The starting design is an 86-residue minibinder that lays its second and third helices across several strands and adjoining loops of its target, a ComGF family competence protein from Psychrobacillus. Every structure and every verdict on binding here comes from computation, not from experiment.

Target sequence: MVLIMWSLYTTEKKVTDPQEVEWGLFIQYVEAYLNNVDSIMVQKSQPGIRFIKEGEEFDVEYASNVIRKQKNRLGNEPLLLNVQALKVSMEGQNITFFVTFFNGQQKEHTMYVTYSK

Starting binder sequence: GVDGIMEALDILYERAIKGGIEEVQDYEEIVFRVILDTKRAILKLEKEGEEEHKEAIKNYKRLLKHAKMLMLMAPKALEEKIKANQ

Backbone model:
């Protein structure tokens, strides 16, 4: 009984850390969008970025405990969950996302933006 | 026309350089919108017939290039004003 319960417990813990996986997928997703953009800016009224790609306007921004994507200011595609706070800064072609999760973990990643000709 | 828009953007940039943070932010939003609208216009004209619209596309590409350059120049001016306000 105890060995069976311990085995089930450790199996559940062997499930990949969901937050690390989601963080990696989020970063990979956003970075894929930041090549060949026409223009990008850090948003003023809320934490996020706004960029133009192939005639479309995209937002990646904090909203109600998530980081979400909008296309042409429509939709609500969640990209990252359980977000307590987002800070965004830009220096040159480098954009840094600083994220605090509700469990207190903090993640930081700097992404490189490339511009269209 | 396009030359008039480029002149207006240059005037807004000069005002932003001399103004406060709010003026620079307003400038960024205007230039960003010009870039979006201009890119959409180019893509539409190319889809309708690149040869038929060759001169219009050329003029819009000139505007797009100018607006993109102005947008790249803005971050330095903004950083200096933000630091000066602290």
């Amino acid at each position: 009984m105890v060995l069976i319960m311990w085995s089930l417990y450790t199996t559940e813990k062997k499930v990949t850390d969901p937050q690390e996986v989601e963080w990696g997928l989020f970063i990979q997703y956003v970075e894929a969008y930041l090549n060949n953009v026409d223009s990008i800016m850090v948003q003023k009224s809320q934490p996020g970025i706004r960029f133009i790609k192939e005639g479309e306007e995209f937002d990646v921004e904090y909203a109600s405990n998530v980081i979400r994507k909008q296309k042409n200011r429509l939709g609500n595609e969640p990209l990252l969950l359980n977000v307590q706070a987002l800070k965004v800064s830009m220096e040159g072609q480098n954009i840094t996302f600083f994220v605090t999760f509700f469990n207190g973990q903090q993640k930081e990643h700097t992404m490189y933006v490339t511009y269209s000709k | 026309g396009v030359d008039g828009i480029m002149e207006a953007l240059d005037i807004l940039y000069e005002r932003a350089i001399k103004g406060g943070i709010e003026e620079v932010q307003d400038y960024e939003e205007i230039v960003f919108r010009v870039i979006l609208d201009t890119k959409r216009a180019i893509l539409k004209l190319e889809k309708e017939g690149e040869e038929e619209h060759k001169e219009a596309i050329k003029n819009y590409k000139r505007l797009l290039k100018h607006a993109k350059m102005l947008m790249l120049m803005a971050p330095k001016a903004l950083e200096e004003k933000i630091k000066a306000n602290q």

Target residues are labelled as such, and all others belong to the binder. On helix 2, Phe32 rests in a patch that includes target Met41, Phe51 and Ile52, while Ile35 and Leu36 also press against target Ile52. Polar contacts ring this center: Lys39 and, from helix 3, Lys68 form salt bridges with target Asp38, and Glu29 pairs with target Lys44. Each round edits the working design, the best so far, and is compared with it.

Round 1 tries Leu43Phe, which comes out far behind in the prediction. Leu43, on helix 2, lies against target Glu54 in a loop. With phenylalanine, the binder has no reliable modelled placement. The rigid ring may fit poorly beside that loop, though no contact confirms this.

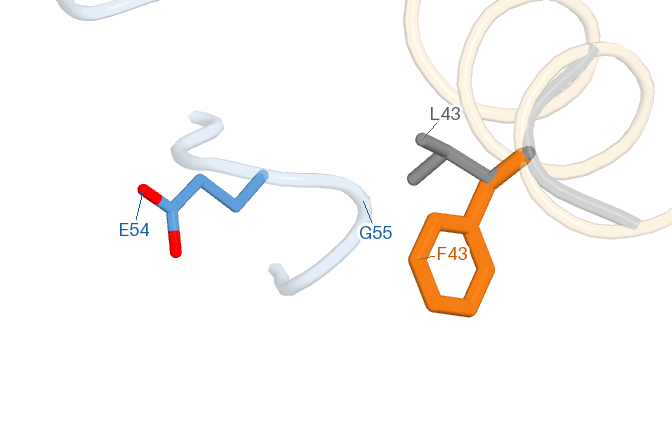
Leu43Phe overlaid on the earlier pose, with the old side chain gray, the new one orange, and target Glu54 and Gly55 blue. Here and below, any dashes link polar atoms that lie close in one sampled model; the text goes by what most predictions agree on, which may be fewer bonds.

Round 2, Arg40Glu, is predicted to destabilize the complex greatly. Arg40 reaches from helix 2 to hydrogen bond with target Asn72 and the backbone of target Gly55. Glutamate is shorter and cannot donate hydrogen bonds as arginine does, which may explain why the variant finds no convincing position.

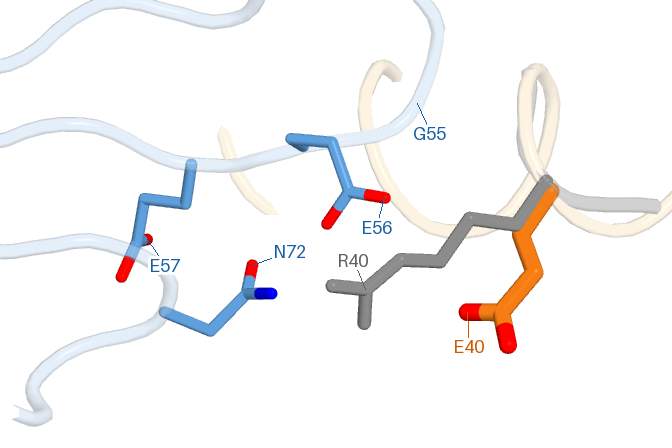
Arg40Glu overlaid on the earlier pose, near target Gly55, Glu56, Glu57 and Asn72.

In round 3, Lys39Glu falls far behind in the prediction. The helix 2 lysine pairs with target Asp38, so the edit would put two negative charges together. The variant's placement is uncertain, and repulsion is a likely cause.

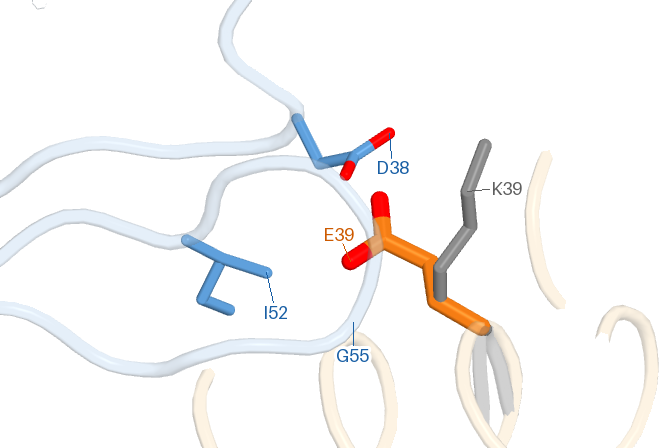
Lys39Glu on the earlier pose, beside target Asp38, Ile52 and Gly55.

Round 4 makes Arg40Val + Leu43Ile, and the predicted destabilization is large. No dependable pose emerges. Valine cannot reproduce arginine's hydrogen bonds, and both new residues branch close to the backbone, which helices tend to dislike. Their separate effects are unknown.

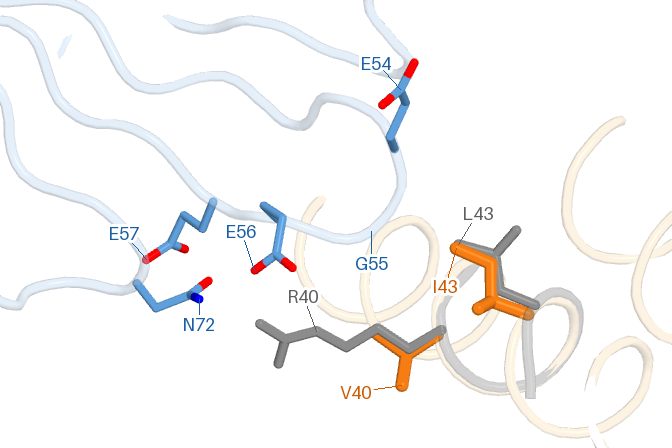
Arg40Val + Leu43Ile on the earlier pose, with target Glu54, Gly55 and Asn72.

Asp26Tyr, in round 5, comes out behind in the prediction. Asp26 on helix 2 only grazes target Lys44, yet the tyrosine variant cannot be placed with confidence. Added bulk or the loss of a negative charge near that lysine might matter. The starting sequence remains the working design.

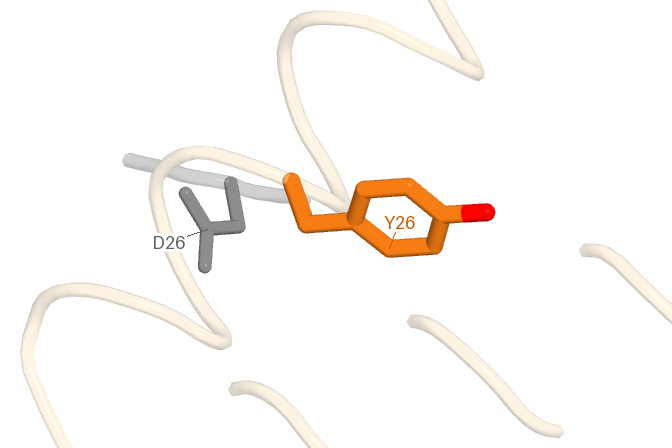
Asp26Tyr, with no target residue near enough to draw.

Round 6 tries Val24Ile, which is predicted to stabilize the complex. Neither side chain at this helix 2 position keeps contact with the target. Elsewhere, Arg33 gains a salt bridge with target Glu57, while also approaching the like charge of target Arg73. The extra methyl group may act indirectly, by adjusting how the helix sits. Ile24 is carried forward.

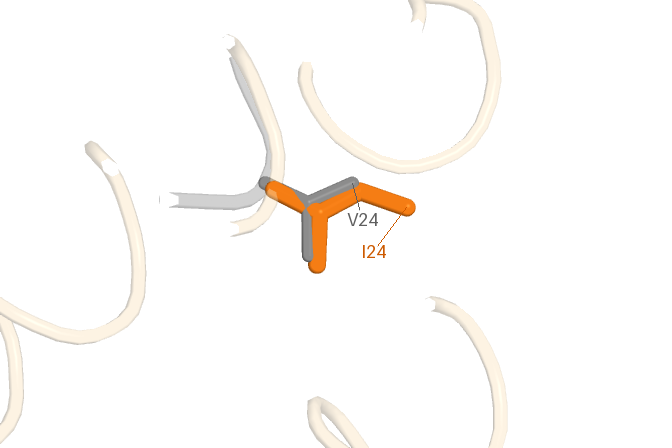
Val24Ile, with no target residue in drawing range.

In round 7, Glu29Val comes out far behind in the prediction. In the working design, Glu29 of helix 2 now leans on target Met41, whereas the valine variant has no trustworthy pose. A nonpolar neighbor evidently does not guarantee that a short, branched nonpolar residue will fit.

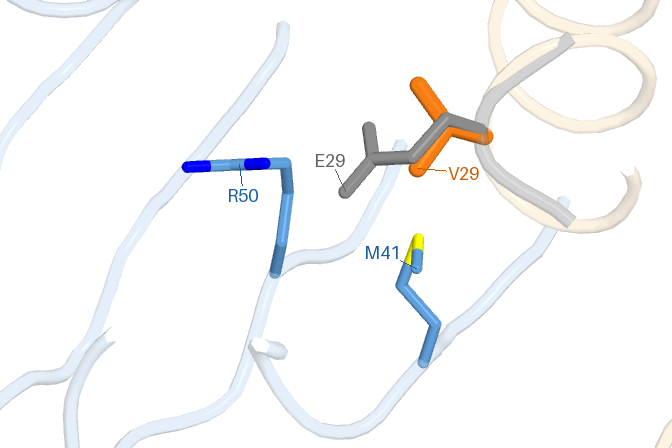
Glu29Val superimposed on the earlier pose, near target Met41 and Arg50.

Round 8, Ala41Lys, comes out ahead in the prediction. This helix 2 position has no lasting target contact before or after, so the contacts do not explain the gain. Lys41 joins Ile24 in the working design.

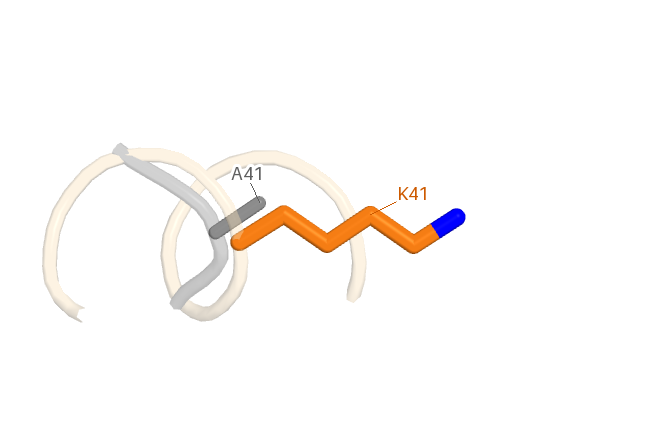
Ala41Lys, with no target residue close enough to show.

Round 9 makes Gln25Leu, which is predicted to destabilize the complex severely. Gln25 on helix 2 rests against target Lys44, and with leucine the binder's position becomes doubtful. A polar amide plausibly suits this charged neighbor better than a hydrocarbon does.

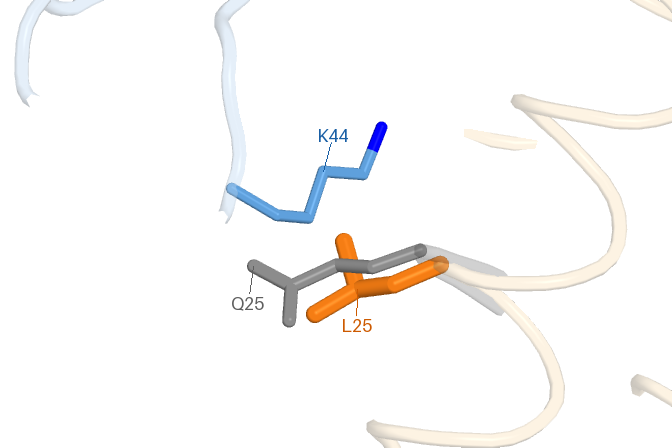
Gln25Leu beside target Lys44.

Round 10 repeats Glu29Val on the updated working design, and it again lands far behind in the prediction. Here Glu29 only brushes target Met41 and Lys44, and valine retains just the light touch on the methionine. Phe32 gains contact with target Ile40, while Leu36 loses target Gly55. These shifts suggest that valine disturbs the seating of helix 2.

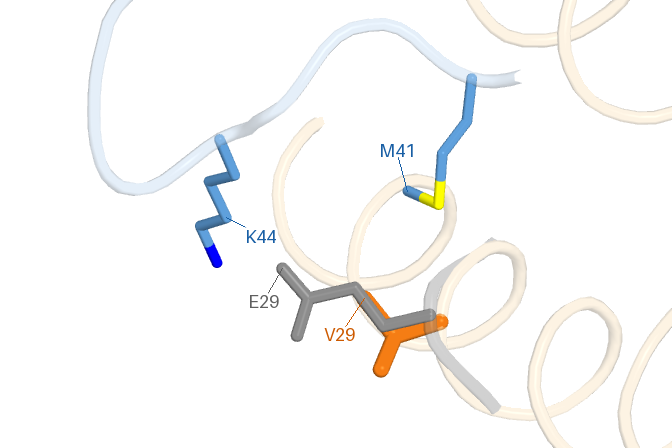
Glu29Val with target Met41 and Lys44.

In round 11, Leu43Asn + Met71Gln is predicted to destabilize the complex. Position 43 skims target Glu54 and Gly55 with either residue. On helix 3, Met71 lies against target Met41, but glutamine contacts target Ser39 instead. Lys68 gains a hydrogen bond to the backbone of target Lys117, while Glu22 loses its salt bridge to target Lys44 and Leu36 parts from target Gly55. Lost methionine packing may contribute, but neither edit is isolated.

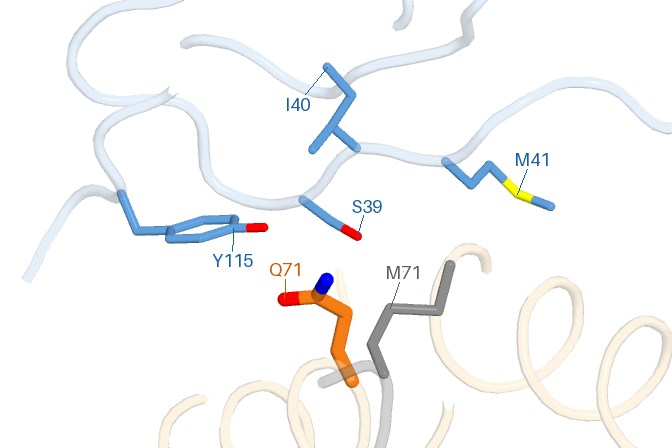
Met71Gln among target Ser39, Ile40, Met41 and Tyr115.

Round 12, Arg40Tyr, trails far behind in the prediction. The variant has no settled placement. Tyrosine, like glutamate and valine, lacks the long, flexible, positively charged side chain that reaches target Gly55 and Asn72, which suggests that this site depends on arginine's particular chemistry.

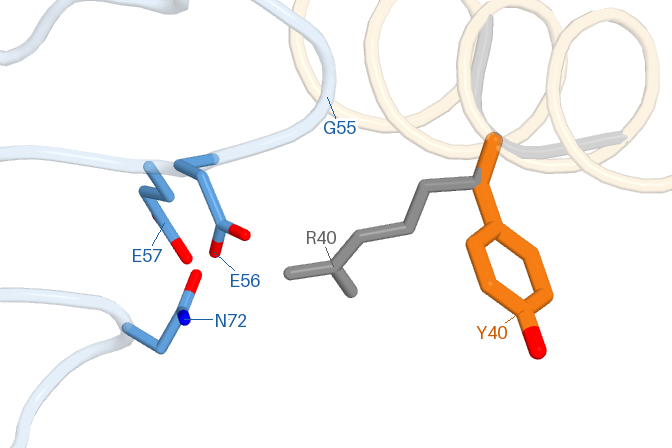
Arg40Tyr laid over the earlier pose, near target Gly55, Glu56, Glu57 and Asn72.

Round 13 combines Asp26Glu + Glu79Lys and leaves the prediction about level. Asp26 by now has a salt bridge with target Lys44, which Glu26 does not keep. Glu22 also loses its bridge to that lysine, but Glu28 gains one. On helix 3, Glu79 scarcely meets target Met90 and Glu91, whereas Lys79 pairs with the latter. Gains and losses may cancel, and neither edit is kept.

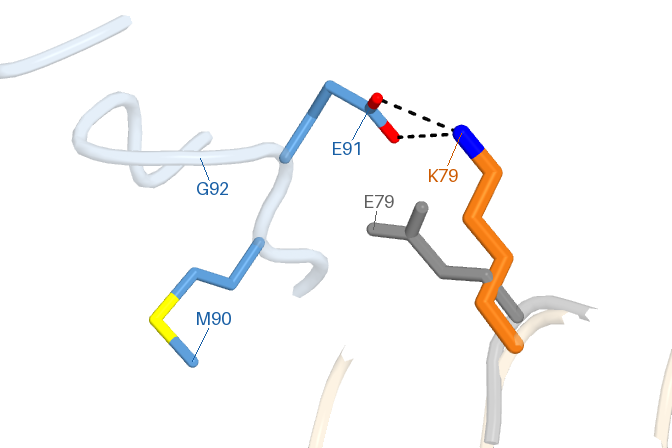
Glu79Lys near target Met90, Glu91 and Gly92.

In round 14, Met71Glu is predicted to destabilize the complex strongly. Glutamate gives up target Met41 and hydrogen bonds with target Ser39. New contacts appear from Ile35 to target Asp38, Leu43 to target Glu54, and Lys68 to the backbone of target Ser116, but they do not compensate. Both polar replacements at position 71 leave target Met41, so nonpolar packing there appears valuable.

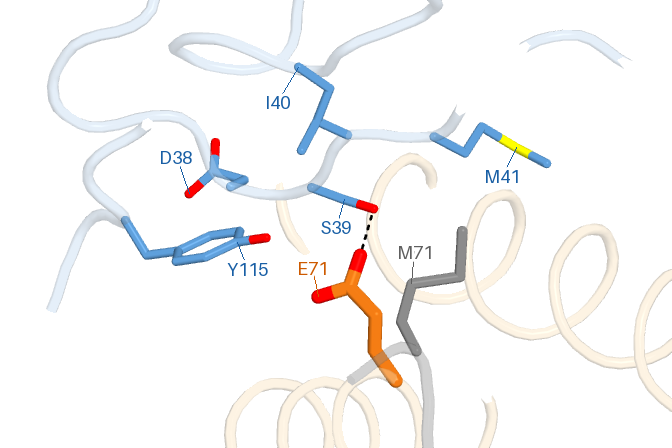
Met71Glu with target Asp38, Ser39, Met41 and Tyr115.

Round 15, Ile35Leu + Lys39Glu, comes out far behind in the prediction. Ile35 normally sits against target Ser39 and Ile52, and Lys39 against target Asp38, but the variant yields no credible pose. The charge reversal was very costly alone in round 3, so this result says little about leucine.

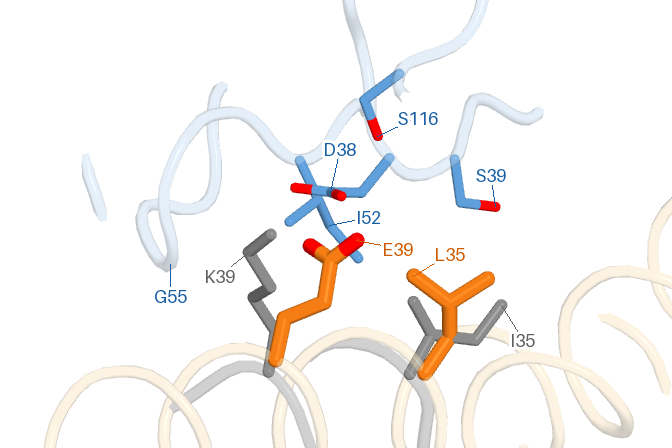
Ile35Leu + Lys39Glu on the earlier pose, with target Asp38, Ser39 and Ile52.

Arg33Asp + His53Asn, in round 16, makes no clear difference to the prediction. Arg33 on helix 2 pairs with target Glu57 but lies near target Arg73, and aspartate only just reaches the latter. Losing an attraction and a repulsion together may balance out. Position 53, on helix 3, has no steady hold on the target either way. The working design is unchanged.

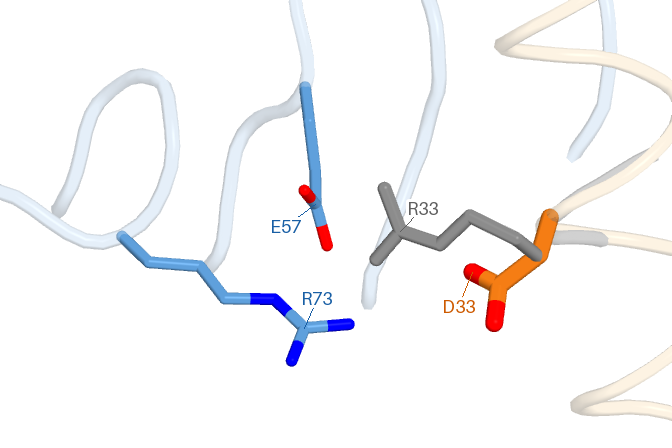
Arg33Asp near target Glu57 and Arg73.

Round 17 makes Leu36Ala + Leu43Ala, with a large predicted destabilization. Leu36 covers target Ile52, Gly55 and Glu57, while Leu43 makes only glancing contact. With both shortened, the binder's placement is unreliable. Lost packing is a reasonable explanation, though the cost cannot be assigned to either edit.

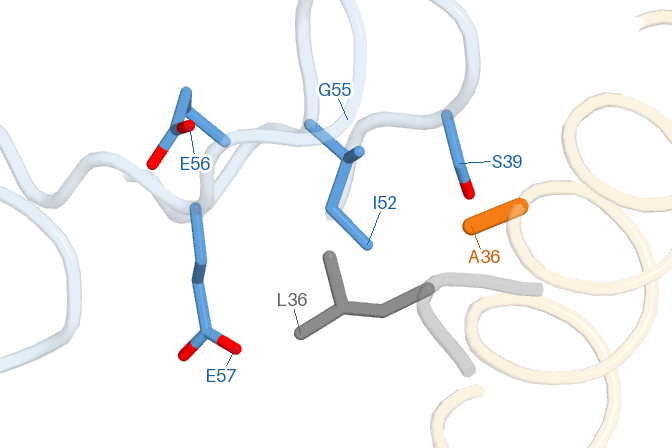
Leu36Ala with target Ile52, Gly55 and Glu57.

In round 18, Ile30Gly + Pro75Gln comes out far ahead in the prediction. Position 30, on helix 2, makes no persistent target contact with either residue. On helix 3, Gln75 keeps proline's contact with target Met90 and adds a hydrogen bond to the backbone of target Ile40. Glu28 now meets target Met41, Glu79 rests against target Glu91, and Lys83 forms a salt bridge with that same glutamate. Removing a proline may let helix 3 settle along the target, but the glycine could also contribute. Both edits are carried forward.

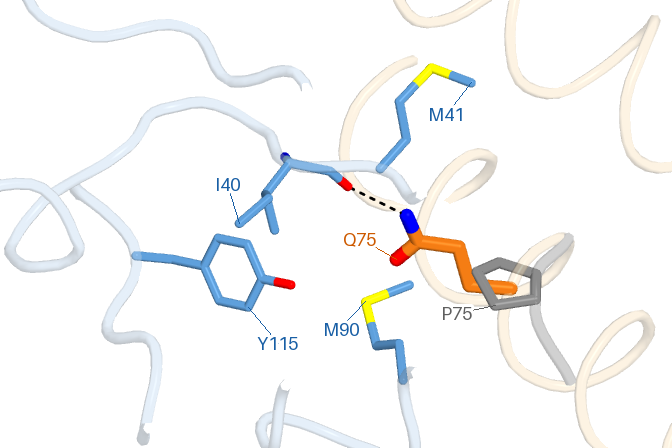
Pro75Gln among target Ile40, Met41, Met90 and Tyr115.

Round 19 tries Glu51Pro, which is roughly even with the working design in the prediction. Neither residue at this helix 3 position engages the target steadily, consistent with the lack of effect. The edit is not kept.

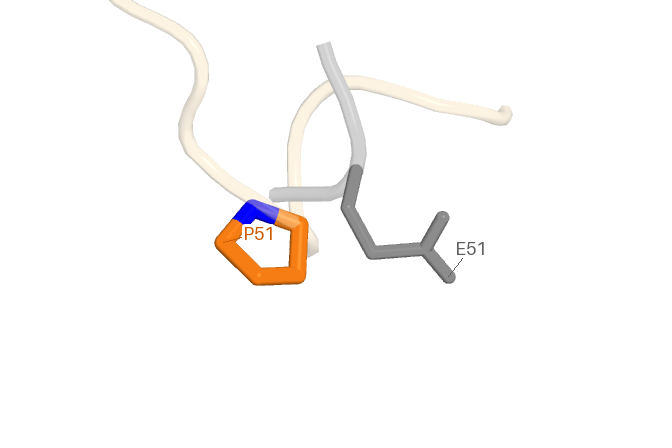
Glu51Pro, with no target residue near enough to appear.

The best design overall is that of round 18, carrying Val24Ile + Ile30Gly + Ala41Lys + Pro75Gln. It is far ahead of the start in the prediction, and its interface is modelled with confidence.

Final binder sequence: GVDGIMEALDILYERAIKGGIEEIQDYEEGVFRVILDTKRKILKLEKEGEEEHKEAIKNYKRLLKHAKMLMLMAQKALEEKIKANQ

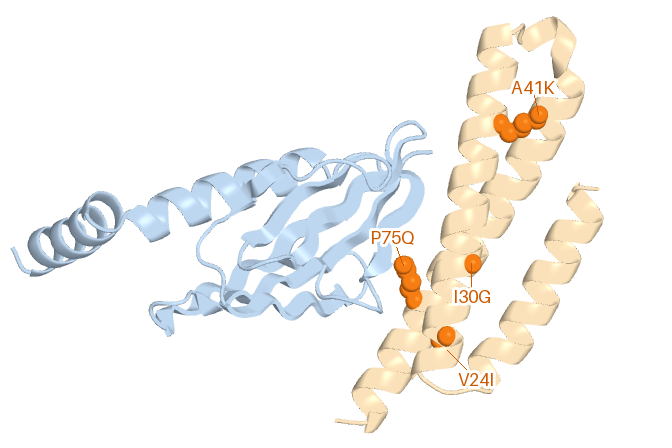
The whole final complex, with the target pale blue, the binder pale orange, and the side chains that differ from the start as orange spheres.

Against this target, the predictions favor a nonpolar center with well-matched polar edges. Phe32, Ile35 and Leu36 cover the strands around target Ile52, although none was edited alone, and Met71 supplies nonpolar contact with target Met41. Around them, the predictions favor a positive Lys39 facing target Asp38, accompanied by Lys68, and a long hydrogen bond donor, Arg40, reaching target Gly55 and Asn72. Target Lys44 is met by polar Gln25 and nearby acidic residues. The best modelled interface also has Gln75 bonding to the backbone of target Ile40 and Lys83 pairing with target Glu91, features that arrive together with Gly30. Ile24 and Lys41 show that residues without steady contact can improve predicted binding too.

The predictions argue against reversing the charge at positions 39 or 40, putting tyrosine at 26 or 40, making position 71 acidic, and trimming both Leu36 and Leu43. They also disfavor leucine at 25, valine at 29 and phenylalanine at 43, so extra nonpolar character at the rim is a poor substitute for side chains that match their neighbors in reach, shape and charge.